# Fitting a minibinder to a carboxymuconolactone decarboxylase

How can a small helical protein grip a surface where oily side chains lie beside charged ones and glycines leave the backbone exposed? Burying nonpolar surface is favorable, but any charge stripped of water needs a new partner. This site, on carboxymuconolactone decarboxylase from Pseudomonadota, poses that problem to a 64-residue minibinder.

Target sequence: MQRFNLQTIETAPEKSKPTLKALEERFGFLPNAIATMANNPVLLNGFVGIFGSFHGGSFDEIEKQVLLLTNAVAIKCPWTVAAHSTFAIEDGIAESEVKAIRAGRLPKDPKYAALSALTKALIENKGNVTDADIDKFISAGYSKAQILEVVAGVGVSTVAATTANMAGTPIDDRFQAQAWSPASAIAA

Starting binder: MTRKERFKKGKAELKAEVAKLKKKYGVDTFEDLLNAANPDDREALLIDFYTVAMVGGVVYEDFD

This is the structural model for those sequences.
Amino acid sequence: MQRFNLQTIETAPEKSKPTLKALEERFGFLPNAIATMANNPVLLNGFVGIFGSFHGGSFDEIEKQVLLLTNAVAIKCPWTVAAHSTFAIEDGIAESEVKAIRAGRLPKDPKYAALSALTKALIENKGNVTDADIDKFISAGYSKAQILEVVAGVGVSTVAATTANMAGTPIDDRFQAQAWSPASAIAA
Amino acid sequence: MTRKERFKKGKAELKAEVAKLKKKYGVDTFEDLLNAANPDDREALLIDFYTVAMVGGVVYEDFD
Repeated sequence: MQRFNLQTIETAPEKSKPTLKALEERFGFLPNAIATMANNPVLLNGFVGIFGSFHGGSFDEIEKQVLLLTNAVAIKCPWTVAAHSTFAIEDGIAESEVKAIRAGRLPKDPKYAALSALTKALIENKGNVTDADIDKFISAGYSKAQILEVVAGVGVSTVAATTANMAGTPIDDRFQAQAWSPASAIAA
Repeated sequence: MTRKERFKKGKAELKAEVAKLKKKYGVDTFEDLLNAANPDDREALLIDFYTVAMVGGVVYEDFD
């Protein structure tokens, strides 16, 4: 059930309109989760600010999608899984790695596996990770500072996933090829 | 147009706008521009920056 209208530039609250206009220009469309967030400009503008900061961090495009897709699966959010699966494939992540993450498994690449494992540990344990979790991440070649960058990614992904799950945000047509449900993760 | 092509275009457009604003306020860096700009220019600039950043990775120093 969809609890919020998908806002457009024309229908959105005034304080959401400048961000929506700029996003449509940059993306070429307004993703349905963005259109959902636009119902409240505090949420929309805060999300865009945090996500933009995360995107400019130290992780490369593949690492960012591994992190974001892992978090989406852990929260059991069909919208964010479909979107980040689509972007991950576009960014060149092997479909077998995307399928592994969608099934709740770690990717095969050791560095991506370490990133995915810390992401999953953070969200599943509500931040209460162990020294072993941290040590495995560091041993894979990541820095101590990057632990907090993973926290930033978990946070921004959780804002999007919580919004989409609560609002019943419909999957965009362009993401339908990557549709996903929590039941499909169990079947792996 | 691909996400990578849109990012390149958006980043180039933002670089041009930042250059104009740096001249307007007499500053050399993006951070100094944010500090010197009036509230309306600052808000528009931050919206432009973060919406470009939604498509691909940028940092303030990319626009110095």

All structures and outcomes here come from computational predictions, not measurements. Each variant is compared with the reference, the best design so far, which is initially the starting binder.

## Val55Phe

Binder Val55, on helix 3, packs against target Arg26 and Phe27. What does an aromatic ring do here?

Predicted binding is weaker, and the reference stays. No reliable pose emerges, perhaps because a broad, rigid ring fits poorly beside these target residues.

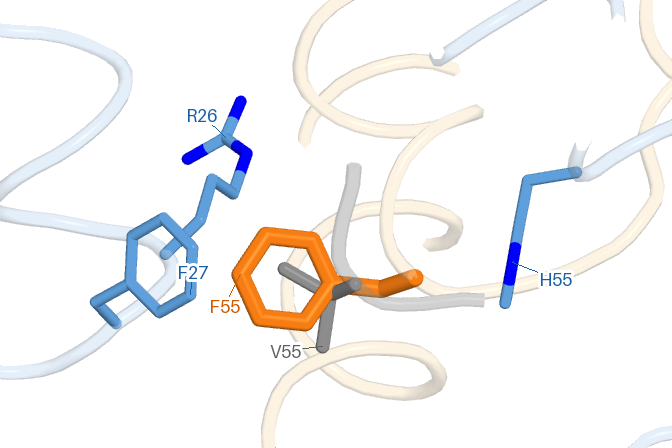
Val55Phe near target Arg26, Phe27 and His55, with the old side chain gray, the new one orange and the target's residues blue. Throughout, dashed lines are the polar contacts of just the one model drawn; the text goes by what most predictions agree on, which may be fewer bonds.

## Arg3Lys

On helix 1, binder Arg3 rests on target Phe87 and forms salt bridges with Glu90 and Asp91. Can lysine stand in?

The modelled interaction gets weaker, so arginine is kept. The variant's placement is uncertain. Lysine preserves the charge but lacks the flat guanidinium group, which probably suits both the ring and the carboxylates.

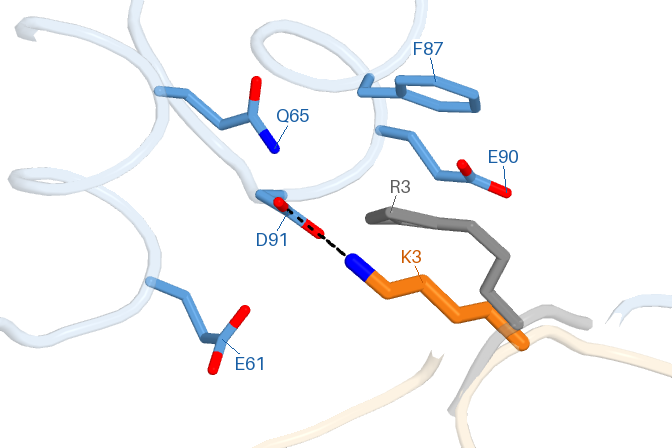
Arg3Lys with target Phe87, Glu90 and Asp91.

## Leu14Met + Asp48Ser + Tyr50Phe

Binder Leu14, on helix 1, has no steady target contact. On helix 3, Asp48 grazes target Ala22 and Arg26, while Tyr50 packs on Val48, Gly49 and Gly52. How does this trio fare?

Predicted binding is stronger, and this variant becomes the reference. The pose shifts: Phe50 lies among target Thr19, Leu23, Phe47, Val48 and Phe51, Ser48 hydrogen-bonds to Arg26, and Met14 brushes that arginine. Binder Phe49 now covers target Gly52 and Gly56, although Arg3 leaves Phe87. Losing the tyrosine hydroxyl may ease burial of the ring, but no substitution can be credited alone.

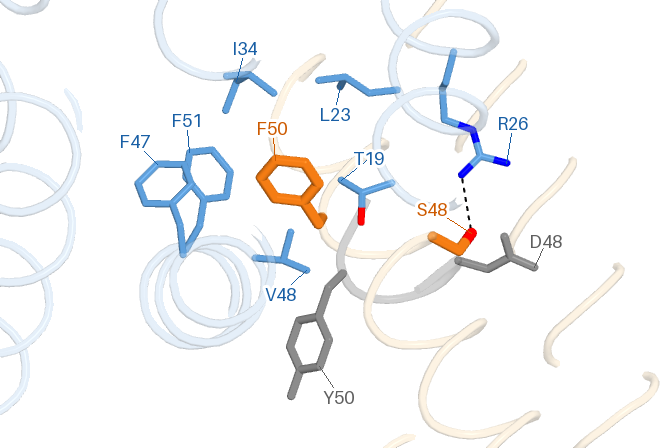
Tyr50Phe and Asp48Ser with target Thr19, Leu23, Arg26, Phe47, Val48 and Phe51.

## Leu46Gly

Binder Leu46, on helix 3, makes only glancing contact with target Val48. What follows from removing its side chain?

The modelled interaction gets much weaker, and leucine stays. No dependable pose is found. So faint a contact hardly explains this; leucine may instead support the binder's own fold, and glycine tends to destabilize helices.

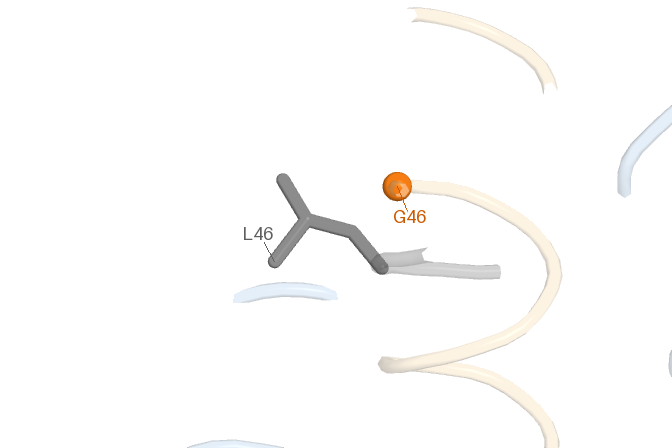
Leu46Gly, with no target residue near enough to be drawn.

## Val59Ser

In the loop after helix 3, binder Val59 packs on target Gly56. How does serine compare?

The reference is retained, since predicted binding is far weaker. The variant cannot be placed with confidence. Valine's branched shape may steady the loop against the target in a way that the smaller serine cannot.

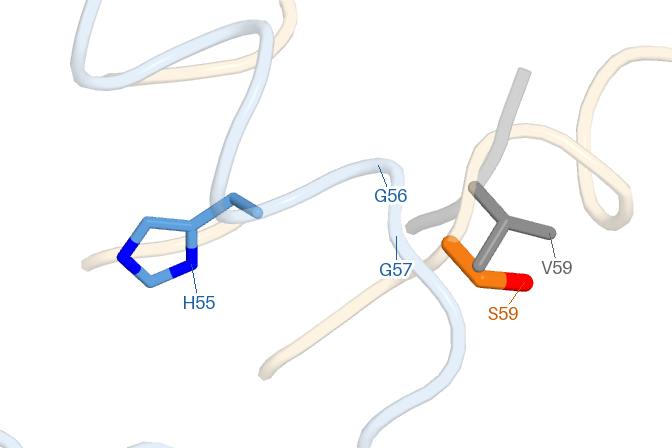
Val59Ser beside target His55, Gly56 and Gly57.

## Thr51Tyr + Val55Tyr + Val59Asn

Binder Thr51, on helix 3, packs on target Ala22, Leu23 and Arg26 and hydrogen-bonds to that arginine. Val55 meets target Arg26 and Phe27, and Val59 meets Gly56. What happens when all three change?

Predicted binding becomes much weaker, and none of the changes is kept. There is no trustworthy pose to inspect. Tyrosines a helical turn apart could crowd the interface, though the loop substitution may also contribute.

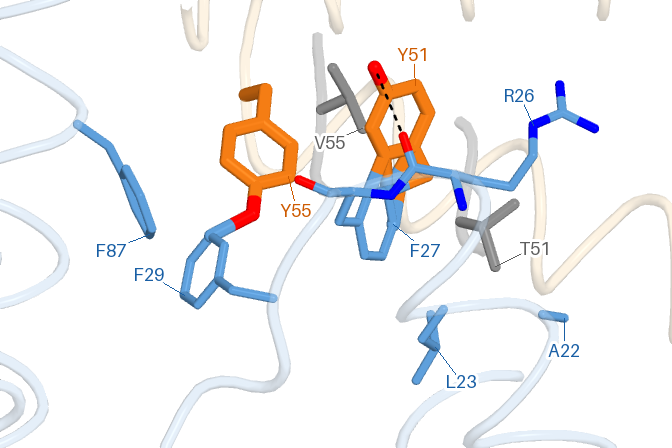
Thr51Tyr and Val55Tyr with target Ala22, Leu23, Arg26 and Phe27.

## Val55Met

Binder Val55 still lies against target Arg26 and Phe27. What does a longer, unbranched side chain do?

The modelled interaction gets much stronger, making this the new reference. Met55 packs on the same residues. Elsewhere, binder Arg3 regains target Phe87, Glu17 forms a salt bridge with Arg26, and Arg6 moves its hydrogen bond from the backbone of Glu25 to that of Arg26. Flexible methionine probably molds to a space that phenylalanine could not fit, letting helix 1 settle too.

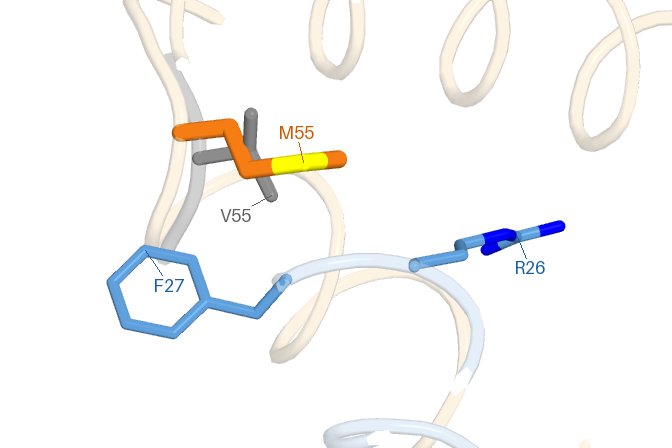
Val55Met against target Arg26 and Phe27.

## Gly10Tyr + Glu13Asp + Met55Leu

On helix 1, binder Gly10 skims target Arg26 and Glu13 forms a salt bridge with it. Met55 packs on target Arg26 and Phe27. Which way does this combination go?

Predicted binding is weaker, so the reference stands. Tyr10 packs on target Arg26 and hydrogen-bonds to the Glu25 backbone, but Asp13 has no steady partner and Leu55 packs only on Phe27. Binder Glu17 also loses its salt bridge. The poorer hold on Arg26 may outweigh the new contacts, though the substitutions cannot be judged separately.

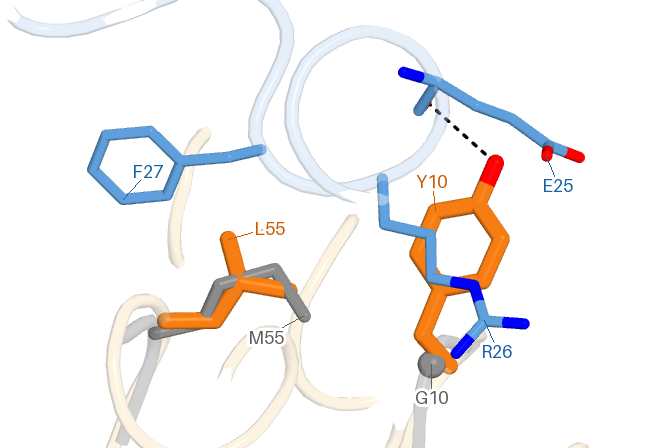
Met55Leu and Gly10Tyr with target Glu25, Arg26 and Phe27.

## Met54Gly + Val58Leu + Val59Lys

Binder Met54, on helix 3, sits against target Leu23, Phe27 and Phe51. In the loop, Val58 lightly touches target His55, Gly56, Glu61 and Lys64, and Val59 packs on Gly56. What is their joint effect?

The modelled interaction is far weaker, and the variant is dropped. Its pose is unresolved. Removing methionine would plausibly leave a hydrophobic cavity, but the loop changes may share responsibility.

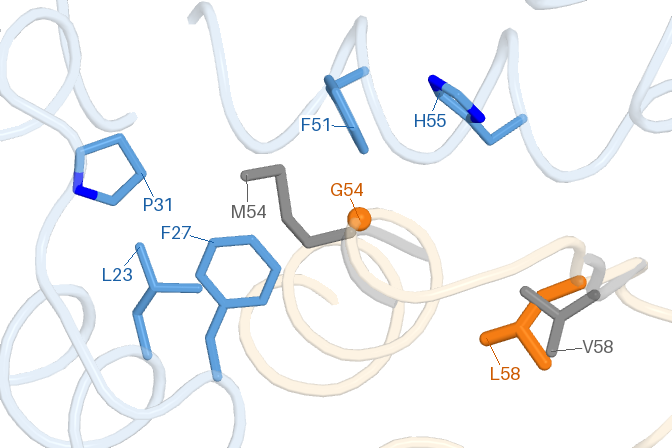
Met54Gly and Val58Leu, with the variant laid onto the earlier pose near target Leu23, Phe27, Phe51 and His55.

## Met14Leu + Leu46Glu + Val59Thr

Binder Met14 brushes target Arg26, Leu46 grazes Val48, and Val59 packs on Gly56. How does the complex respond?

With predicted binding much weaker, the reference is unchanged. The pose shifts, leaving Leu14 and Glu46 without steady contacts and Thr59 just grazing target Gly56. Binder Arg6 and Glu17 release target Arg26, and Ile47 leaves Thr19. A charge at position 46 might disturb the binder's packing, but this variant does not isolate it.

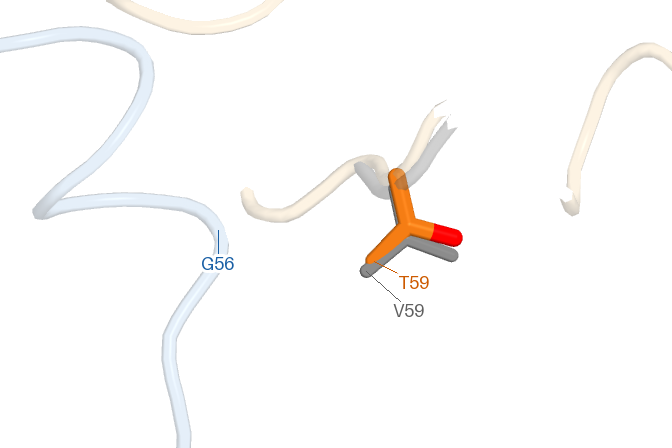
Val59Thr near target Gly56, with the old binder laid onto the new pose.

## Arg3Lys + Glu17His + Phe50Lys

Binder Arg3 engages target Phe87, Glu90 and Asp91, and Glu17 pairs with Arg26. Phe50 occupies the patch around target Leu23, Phe47 and Phe51. What do these replacements bring?

The modelled interaction gets far weaker, and they are discarded. No convincing pose forms. Arg3Lys was already unfavorable alone; burying lysine in an oily patch and removing a partner of Arg26 probably add to the cost.

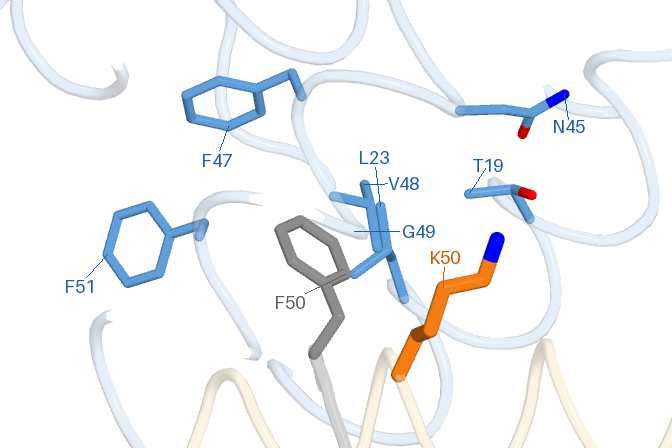
Phe50Lys among target Thr19, Leu23, Phe47, Val48 and Phe51.

## Val58His

Binder Val58 sits loosely by target His55, Gly56, Glu61 and Lys64. What does a polar ring do at this edge?

Predicted binding is weaker, and valine remains. His58 only skims target His55, Phe59, Glu61 and Lys64, gaining no hydrogen bond. These light contacts do not explain the decline.

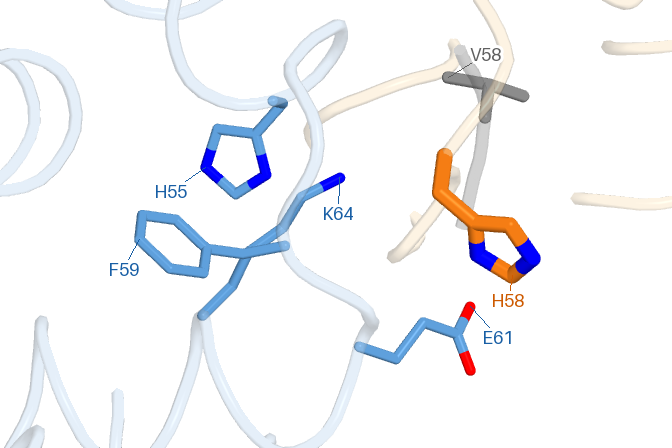
Val58His with target His55, Phe59, Glu61 and Lys64.

## Glu43Arg + Phe49Pro + Met54Glu

All three positions are on binder helix 3. Glu43 has no steady target contact, Phe49 covers target Gly52 and Gly56, and Met54 packs on Leu23, Phe27 and Phe51. What is the result?

The reference holds, because the modelled interaction gets much weaker. The variant finds no reliable placement. Proline may kink the helix and glutamate would put a charge against nonpolar residues, though their separate effects are unknown.

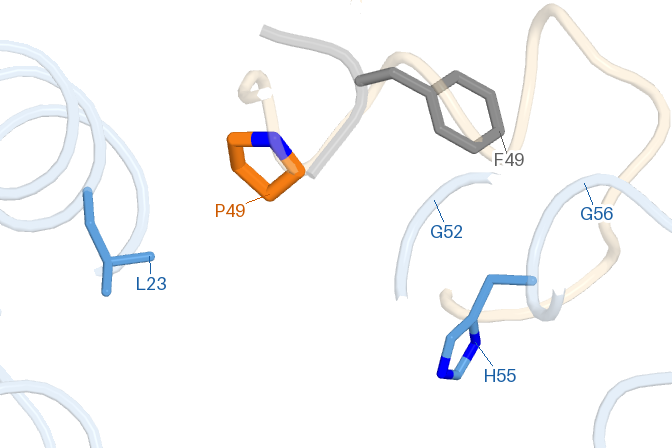
Phe49Pro, with the variant laid onto the earlier pose near target Gly52, His55 and Gly56.

## Val59Thr

Binder Val59 rests on target Gly56. What does threonine do on its own?

Predicted binding is essentially unchanged, and the reference keeps valine. Thr59 lightly touches target His55, Gly56 and Gly57. Threonine shares valine's branching while serine does not, suggesting that shape matters more than polarity here. The loss with Met14Leu + Leu46Glu + Val59Thr therefore probably involves the other substitutions.

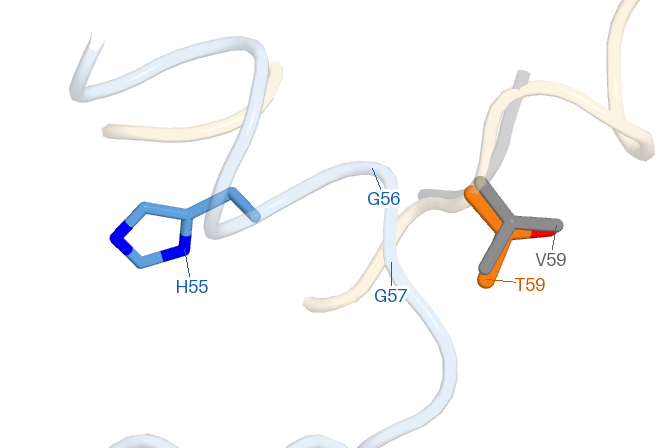
Val59Thr next to target His55, Gly56 and Gly57.

## Ala36Lys + Ile47Val + Thr51Ala

Binder Ala36, on helix 2, has no steady target contact. On helix 3, Ile47 packs on target Pro18 and Thr19, while Thr51 packs on Ala22, Leu23 and Arg26 and hydrogen-bonds to the last. How do these changes play out?

The modelled interaction gets much weaker, so they are not carried forward. Lys36 finds no partner, and Val47 trades target Pro18 for Ala22. Ala51 keeps its neighbors but loses the hydrogen bond, and binder Arg6 and Ser48 also lose theirs to Arg26, although Gly10 gains one. This thinner network is a likely cause, though no substitution is isolated.

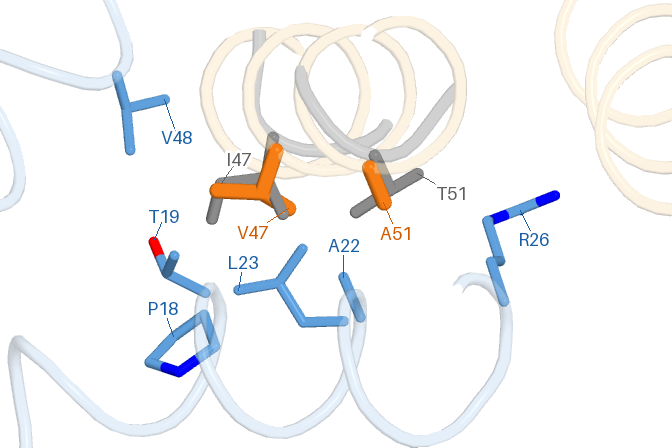
Thr51Ala and Ile47Val with target Pro18, Thr19, Ala22, Leu23 and Arg26.

## The resulting design

The best design carries Leu14Met + Asp48Ser + Tyr50Phe + Val55Met. Its predicted binding is far stronger than the starting binder's, and its interface is modelled with confidence.

Final binder: MTRKERFKKGKAEMKAEVAKLKKKYGVDTFEDLLNAANPDDREALLISFFTVAMMGGVVYEDFD

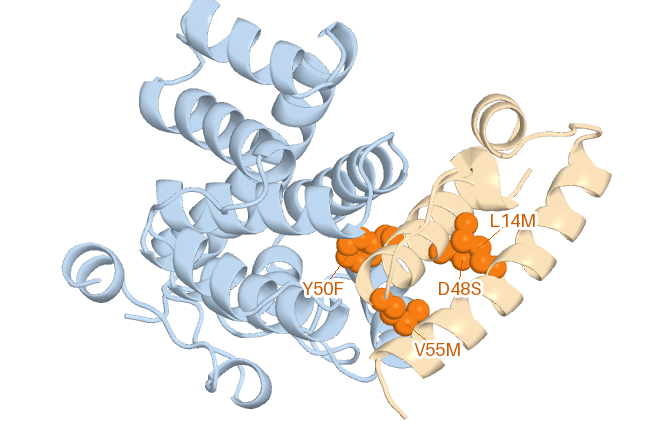
The final complex, with the target pale blue, the binder pale orange and side chains that differ from the start as orange spheres.

## What this target wants

The predictions favor a nonpolar center on helix 3. Binder Phe50 and Met54 cover the patch around target Leu23 and Phe51, flanked by Ile47 on Pro18 and Thr19 and by Phe49 on Gly52 and Gly56. Flexible methionine at binder position 55, against target Arg26 and Phe27, is the clearest single gain.

They also favor surrounding target Arg26 with partners: glutamates at binder positions 13 and 17, small hydroxyl side chains at 48 and 51, and Arg6 reaching its backbone. Binder position 3 prefers arginine for target Phe87, Glu90 and Asp91. Position 59 suits a small branched residue, and Leu46 and Val58 appear worth keeping despite their faint contacts.

The predictions disfavor aromatic rings at binder position 55, charges at 50 or 54, glycine or proline within helix 3, and shorter side chains that loosen the hold on Arg26. Several of these cautions rest on combined substitutions and are correspondingly less certain.